# Antibody Fv design against the eukaryotic 13 kDa ribonucleoprotein-associated protein

Target, the 13 kDa ribonucleoprotein-associated protein: MSAQPNPKAFPLANAQLTNQILDLIQQAQHYKQLKKGANEATKTLNRGICEFIVMTADVEPIEIVLHLPLLCEDKNVPYVFLPSKTALGRACGVSRPVIAASVTTNEARELNAQIQAVKNEIEKLLI

Starting Fv, numbered sequentially along each chain: VH: DVQLKQSGSSLVQPSQSLSVTCTVSGFSQTFHGIHWVRQSPGKGLEWLGVINWLGKKFYNAAFISRLSITKDNSKSQVFFKMNSLQARDTAIYYCARMGLGALRPSNTDYWGQGTSVTVSS VL: DIQVTQTPSSLSASLGGKVTITCKTSQDIGRQLAWYQHKPGKGPRLLIHYTSRLQPGIPSRFSGSGSGRDYSFSISNLEPEDIATYYCLQYNNGVTFGGGTKLEIK

Modelled complex:
Amino acid sequence: MSAQPNPKAFPLANAQLTNQILDLIQQAQHYKQLKKGANEATKTLNRGICEFIVMTADVEPIEIVLHLPLLCEDKNVPYVFLPSKTALGRACGVSRPVIAASVTTNEARELNAQIQAVKNEIEKLLI
Amino acid sequence: DVQLKQSGSSLVQPSQSLSVTCTVSGFSQTFHGIHWVRQSPGKGLEWLGVINWLGKKFYNAAFISRLSITKDNSKSQVFFKMNSLQARDTAIYYCARMGLGALRPSNTDYWGQGTSVTVSS
Amino acid sequence: DIQVTQTPSSLSASLGGKVTITCKTSQDIGRQLAWYQHKPGKGPRLLIHYTSRLQPGIPSRFSGSGSGRDYSFSISNLEPEDIATYYCLQYNNGVTFGGGTKLEIK
Repeated sequence: MSAQPNPKAFPLANAQLTNQILDLIQQAQHYKQLKKGANEATKTLNRGICEFIVMTADVEPIEIVLHLPLLCEDKNVPYVFLPSKTALGRACGVSRPVIAASVTTNEARELNAQIQAVKNEIEKLLI
Repeated sequence: DVQLKQSGSSLVQPSQSLSVTCTVSGFSQTFHGIHWVRQSPGKGLEWLGVINWLGKKFYNAAFISRLSITKDNSKSQVFFKMNSLQARDTAIYYCARMGLGALRPSNTDYWGQGTSVTVSS
Repeated sequence: DIQVTQTPSSLSASLGGKVTITCKTSQDIGRQLAWYQHKPGKGPRLLIHYTSRLQPGIPSRFSGSGSGRDYSFSISNLEPEDIATYYCLQYNNGVTFGGGTKLEIK
């Protein structure tokens, strides 16, 4: 069954929310509020500077990112899965797939309202 | 062992408020959402709302104007309040930890015993 | 809000037989659909999550399938304890129960 999303990739963003998140990630990269990769995302969570975490549902094996949901829950940080690691890589400004990313805190940046709007949409999925 | 115990009044006069307390044990509600569901003779199961592990509240649109869900983590309690009850609100009200899509080791549902509420006409 | 249409509203079937219940959603829910059993005097019981994943202790004669907006649930080798009302529940965006299907065994 080649087209089914991975059931462990919960919650999964729909197309509208995916586009909103990818647009924000491009801006976060520009404003240096983005860390790419599962290891860098882990560091931002442990340092308390993470606003939210994205992962991708098409990573194989998916278990390489599954510590992130548990850490996010422990740190009270929202998280979401996007459908495509290739699309996330492009939004992150790299020519390779990206399986996880962290949007980080910055007190004086114009992204704060947009970050909060995305966080609110993600939080609706974390029931 | 995981338990959800419900307390609160079961007889309510029209236009008054229903309050139900769900006391949880065997897990931390800071890691799990607590849902409220009712079962009525005419409509079966209806989802009413949730307070999630981040403390955010989401309500069924049909109930949002008269429903309030809050919690006190230090007491392991979730509070459900619904205002302006009418006869159509006669139902059994449940709190639940629903294992929908969770990655935690225990993905099993846990339900309170239910609070049977009759709104006298 | 995502609408959920569950059919049929009631079923009558023989012991040892098979029944199938369907749920249709107003939009793609990414297989985030559960099936519940509800018996009088008891709380609802989760049988299946994520379309087809049986909960621990649920017999394999219960099954679920589907994708997109179309989902189904089946019970094979019907037993007397299967008399109940069955509900689907979507949890992709908000939470919505289907209208329920009352199963009787004749």

All structures were predicted, and every effect came from comparing computed interfaces rather than from measurement.

## 1. VH positions 101 and 104

Swapping G to R at VH position 101 and R to P at VH position 104 reduced predicted binding. VH G101 had grazed target F10, and VH R104 had formed a salt bridge with target E73. The variant could not be placed reliably, so loss of that charge pair was only a possible cause.

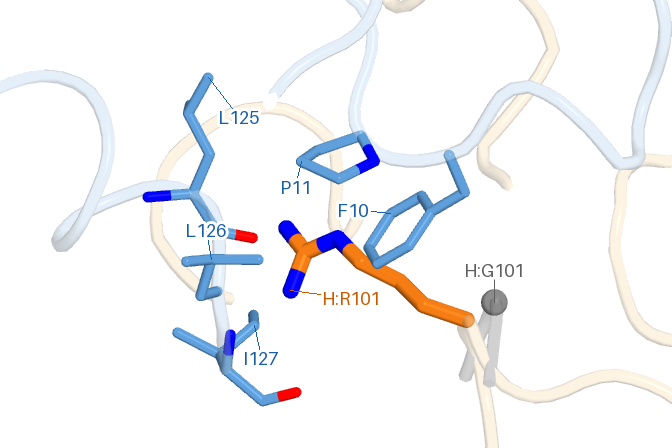
G to R at VH position 101, overlaid on the earlier pose, with the old residue gray, the new one orange and target F10, P11 and L125 to I127 blue. Each close-up shows one of several predicted models, with close polar atoms joined by dashes; the text goes by what most predictions agree on, which may be fewer bonds.

## 2. VH positions 54 and 104

With L to S at VH position 54 and R to K at VH position 104, the variant scored below the starting design. VH L54 had rested against target N76 and E123. Serine offers less packing surface, and lysine might reach target E73 differently from arginine, but the modelled placement was too uncertain to check either idea.

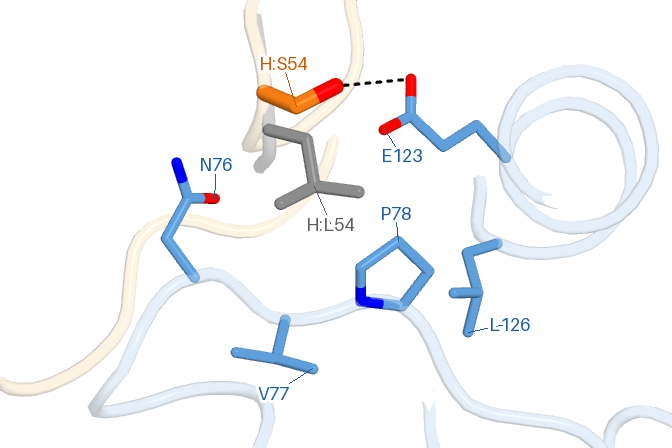
L to S at VH position 54, near target N76, P78 and E123.

## 3. VH positions 31, 101 and 102

Three VH swaps, F to K at position 31, G to R at position 101 and A to P at position 102, were predicted to boost binding and were carried forward. Where VH F31 had lain against target E73, lysine formed a salt bridge with target D74. VH R101 paired with target E73 and packed against F10, while VH P102 met target P7, K8 and F10, where alanine had made no lasting contact. Charge matching and added packing probably helped, although no single swap was isolated.

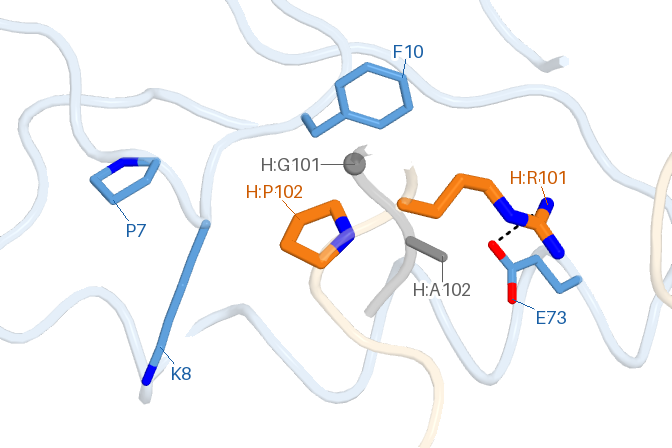
A to P at VH position 102 and G to R at VH position 101, with target P7, K8, F10 and E73.

## 4. VH positions 33 and 101

Combining G to Q at VH position 33 with R to P at VH position 101 ranked far lower than the best design so far. No dependable pose emerged. Proline could not replace the salt bridge from VH R101 to target E73, and glutamine may have crowded target I127, which the glycine had only brushed.

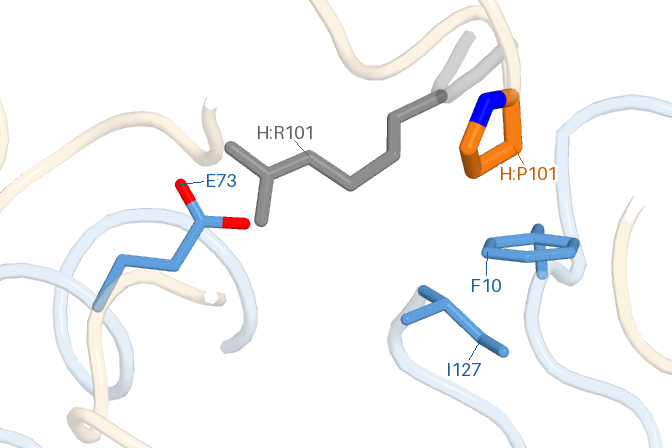
R to P at VH position 101, beside target F10, E73 and I127.

## 5. VH position 54 and VL position 53

After L to R at VH position 54 and R to Y at VL position 53, predicted binding was essentially unchanged. VH R54 preserved the packing against target N76, P78 and E123, adding hydrogen bonds to N76 and a salt bridge with E123. VL Y53 touched target P7, as arginine had. The new polar bonds may only have repaid the cost of shedding water. Neither swap was kept.

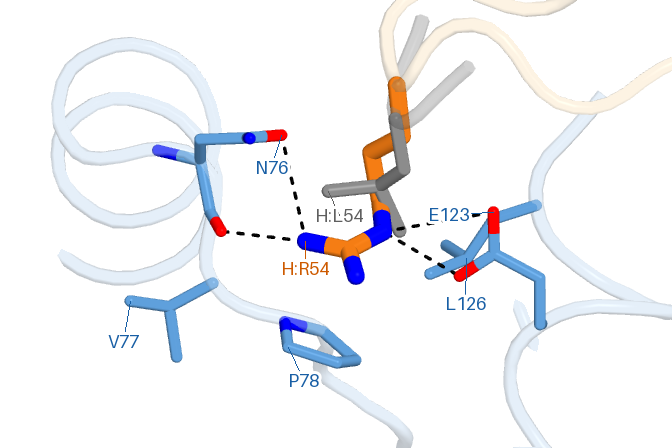
L to R at VH position 54, among target N76, P78 and E123.

## 6. VH positions 53 and 104

The swaps W to L at VH position 53 and R to P at VH position 104 were predicted to stabilize the complex, and both were retained. Leucine still reached target E73 and L126 but gave up C72, N76 and Y79, and proline removed a salt bridge with target E73. These losses did not explain the gain. Because VH R101 had paired with target E73 in step 3, VH R104 may have become dispensable.

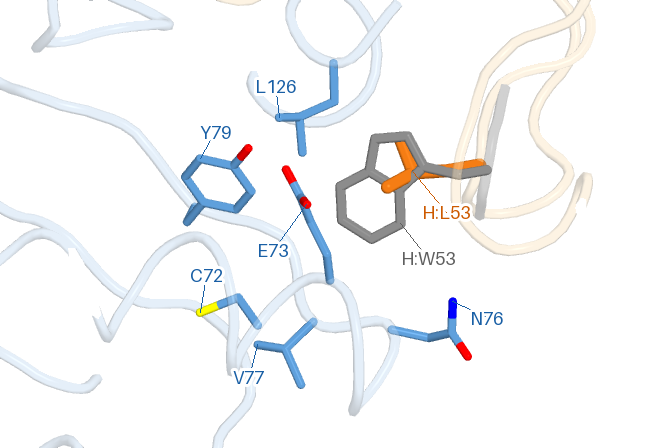
W to L at VH position 53, with target C72, E73, N76, Y79 and L126.

## 7. VH positions 53, 54 and 58

In VH, L to G at position 53, L to P at position 54 and F to L at position 58 were together predicted to diminish binding. Glycine lost target E73 and L126, proline held only target N76, and leucine exchanged packing against target E123 and K124 for a glancing contact with I127. VH N52 also lost its hydrogen bond to the target E123 backbone. The smaller side chains probably left this surface poorly covered.

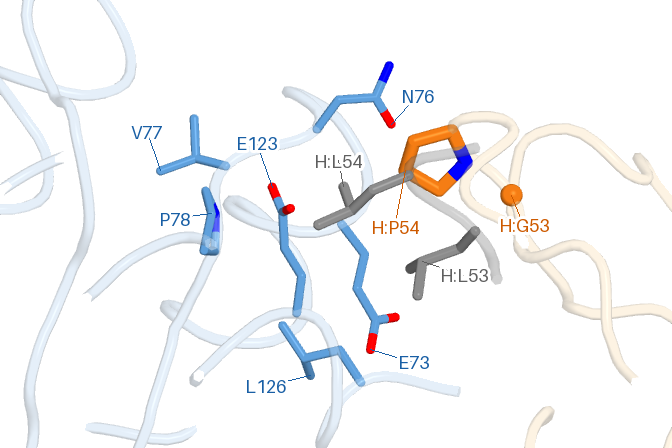
L to P at VH position 54 and L to G at VH position 53, facing target E73, N76, P78, E123 and L126.

## 8. VH positions 52 and 102

Introducing N to D at VH position 52 and P to E at VH position 102 sharply reduced predicted binding. VH N52 had hydrogen-bonded to the backbone of target E123 and L126, and VH P102 had sat against target K8 and F10. The variant's position was unresolved, but aspartate lacks the amide's hydrogen-bond donor and might repel target E123, while glutamate would seem a poor partner for the aromatic ring.

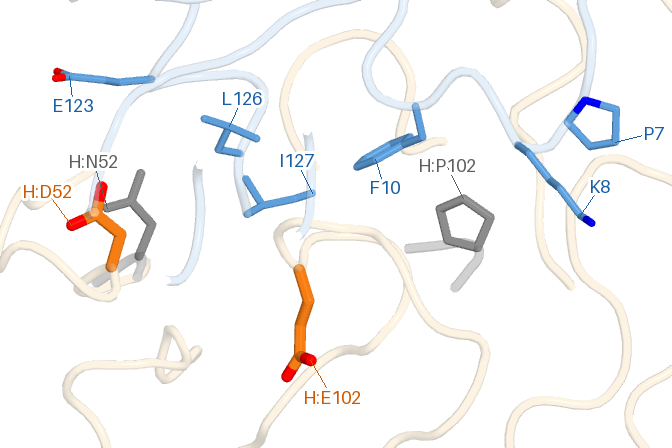
N to D at VH position 52 and P to E at VH position 102, overlaid on the earlier pose near target K8, F10, E123 and L126.

## 9. VL positions 93 and 94

A variant carrying N to D at VL position 93 and G to L at VL position 94 scored above the best design so far and replaced it. Two previously unengaged positions now met target K124: aspartate through a salt bridge, and leucine through packing, presumably along the lysine's hydrocarbon stem.

Elsewhere, VH K31 paired with target E73, VH H35 hydrogen-bonded to the target I127 backbone, and VH V50 packed against the same residue. These gains apparently outweighed losing the VH N52 bond to target L126, the VH K56 salt bridge with target E123 and the VL Q32 contact with target F10.

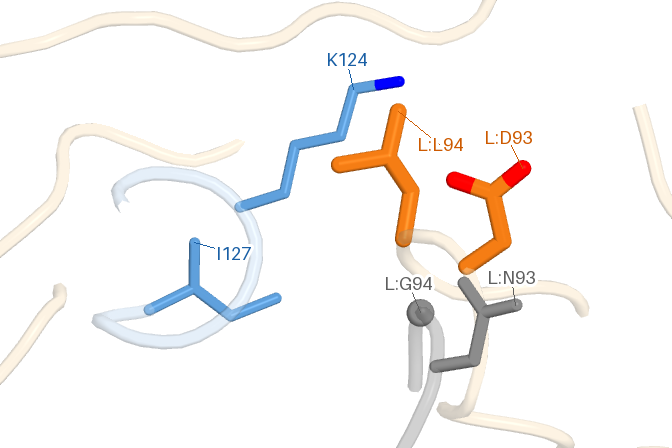
G to L at VL position 94 and N to D at VL position 93, with target K124 and I127.

## 10. VH positions 58 and 103

With F to Y at VH position 58 and L to I at VH position 103, the design ranked lower. Tyrosine covered target E123, K124 and I127 as phenylalanine had, whereas isoleucine lost contact with target P7 and K8. The contacts did not establish whether that loss or the added hydroxyl was responsible.

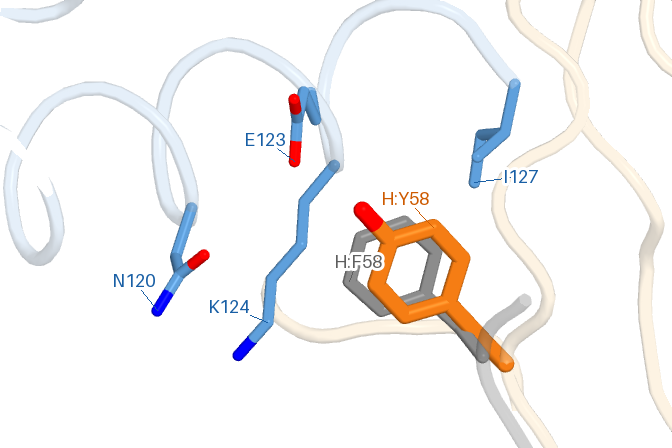
F to Y at VH position 58, beside target E123, K124 and I127.

## 11. VH positions 58 and 101

Changing F to N at VH position 58 and R to L at VH position 101 was predicted to destabilize the complex greatly. VH L101 kept target F10 and added I127, but VH N58 only skimmed target K124. Despite some new contacts, those gained by VH K31, H35 and V50 in step 9 disappeared. Removing the ring, the positive charge or both may have unsettled the wider interface.

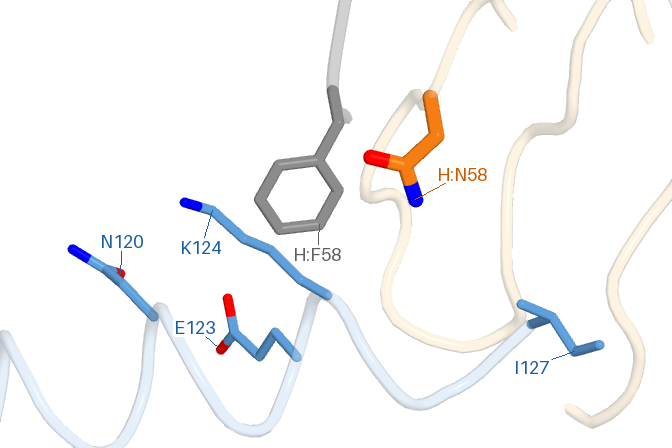
F to N at VH position 58, near target N120, E123, K124 and I127.

## 12. VH positions 52 and 58

The pairing of N to L at VH position 52 with F to Y at VH position 58 scored far below the best design so far. Leucine touched target E123 without asparagine's hydrogen bonds, and the ring now reached only target K124. The step 9 gains at VH K31, H35 and V50 were again lost. The drop exceeded that in step 10, which shared the tyrosine, suggesting that the amide of VH N52 mattered.

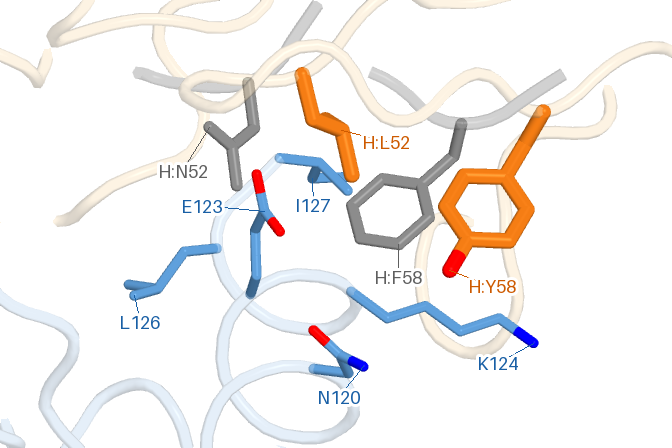
N to L at VH position 52 and F to Y at VH position 58, with target E123, K124, L126 and I127.

## 13. VH positions 98 and 103 and VL position 51

Swapping M to L at VH position 98, L to G at VH position 103 and T to A at VL position 51 left predicted binding about the same, and the swaps were dropped. Only VH L103 had engaged the target, at P7 and K8. Those contacts vanished, as did those of VH P102 with target P7 and F10, so this packing appeared to contribute little.

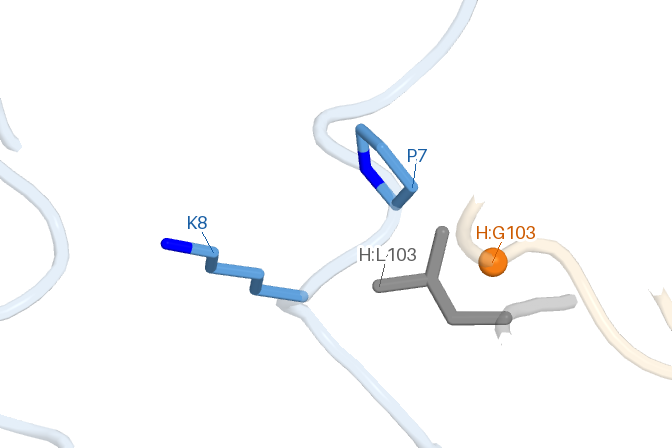
L to G at VH position 103, next to target P7 and K8.

## 14. VH positions 31 and 103 and VL position 53

The variant with K to R at VH position 31, L to G at VH position 103 and R to T at VL position 53 ranked about level with the best design so far and was not adopted. VH R31 maintained the salt bridge with target E73 and added packing there and at L70. VL position 53 stayed out of contact. Losing the VH L103 contacts was again tolerated, which pointed tentatively to tyrosine as the liability in step 10.

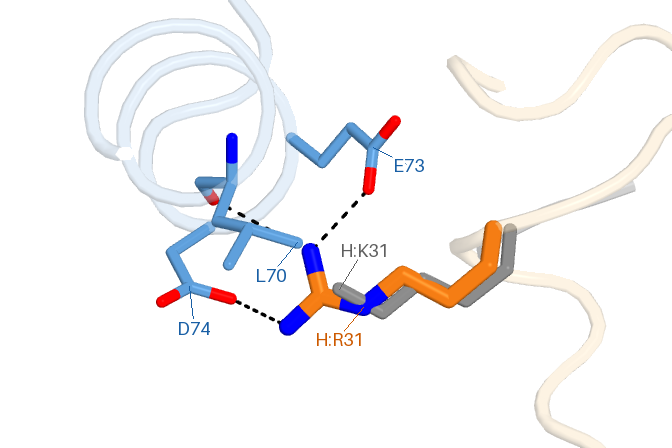
K to R at VH position 31, with target L70, E73 and D74.

## 15. VH position 57 and VL position 92

Following K to P at VH position 57 and N to F at VL position 92, predicted binding was improved, and both swaps were kept. VL F92 reached target N14 from a previously unengaged position, while VH L53 lost contact with target E73. VH position 57 had no stable target partner before or after. The added aromatic surface, loop stiffening by proline or both could have supplied the gain.

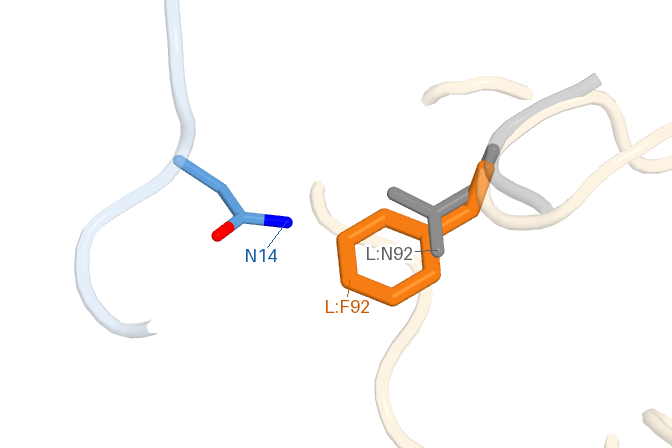
N to F at VL position 92, beside target N14.

## Final design and target preferences

The best design overall combined steps 3, 6, 9 and 15, ranked far higher than the start and had a confidently predicted interface: VH: DVQLKQSGSSLVQPSQSLSVTCTVSGFSQTKHGIHWVRQSPGKGLEWLGVINLLGKPFYNAAFISRLSITKDNSKSQVFFKMNSLQARDTAIYYCARMGLRPLPPSNTDYWGQGTSVTVSS VL: DIQVTQTPSSLSASLGGKVTITCKTSQDIGRQLAWYQHKPGKGPRLLIHYTSRLQPGIPSRFSGSGSGRDYSFSISNLEPEDIATYYCLQYFDLVTFGGGTKLEIK

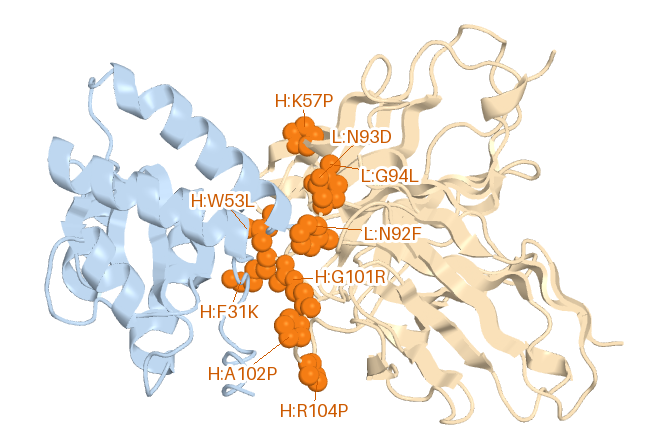
The final complex, with the target pale blue, the binder pale orange and side chains that differ from the start as orange spheres.

The predictions favored close coverage of the target's C-terminal residues. An amide at VH position 52 hydrogen-bonded to target E123, phenylalanine at VH position 58 covered E123 and K124, and VH H35 and V50 held target I127. Leucine at VH position 53 met target L126, and a long side chain at VH position 54 spanned target N76, P78 and E123. An acid and a leucine at VL positions 93 and 94 complemented target K124.

Beyond that segment, the favored designs offered target E73 a lysine or arginine from VH position 31, covered target F10 with VH R101 and P102, and placed an aromatic ring from VL position 92 on target N14. VH position 103 tolerated glycine.

The predictions disfavored variants that replaced VH N52, F58 or R101, shrank VH positions 53 and 54 together, or put an acid at VH position 102. Because every step combined swaps, these preferences for individual positions remained inferences.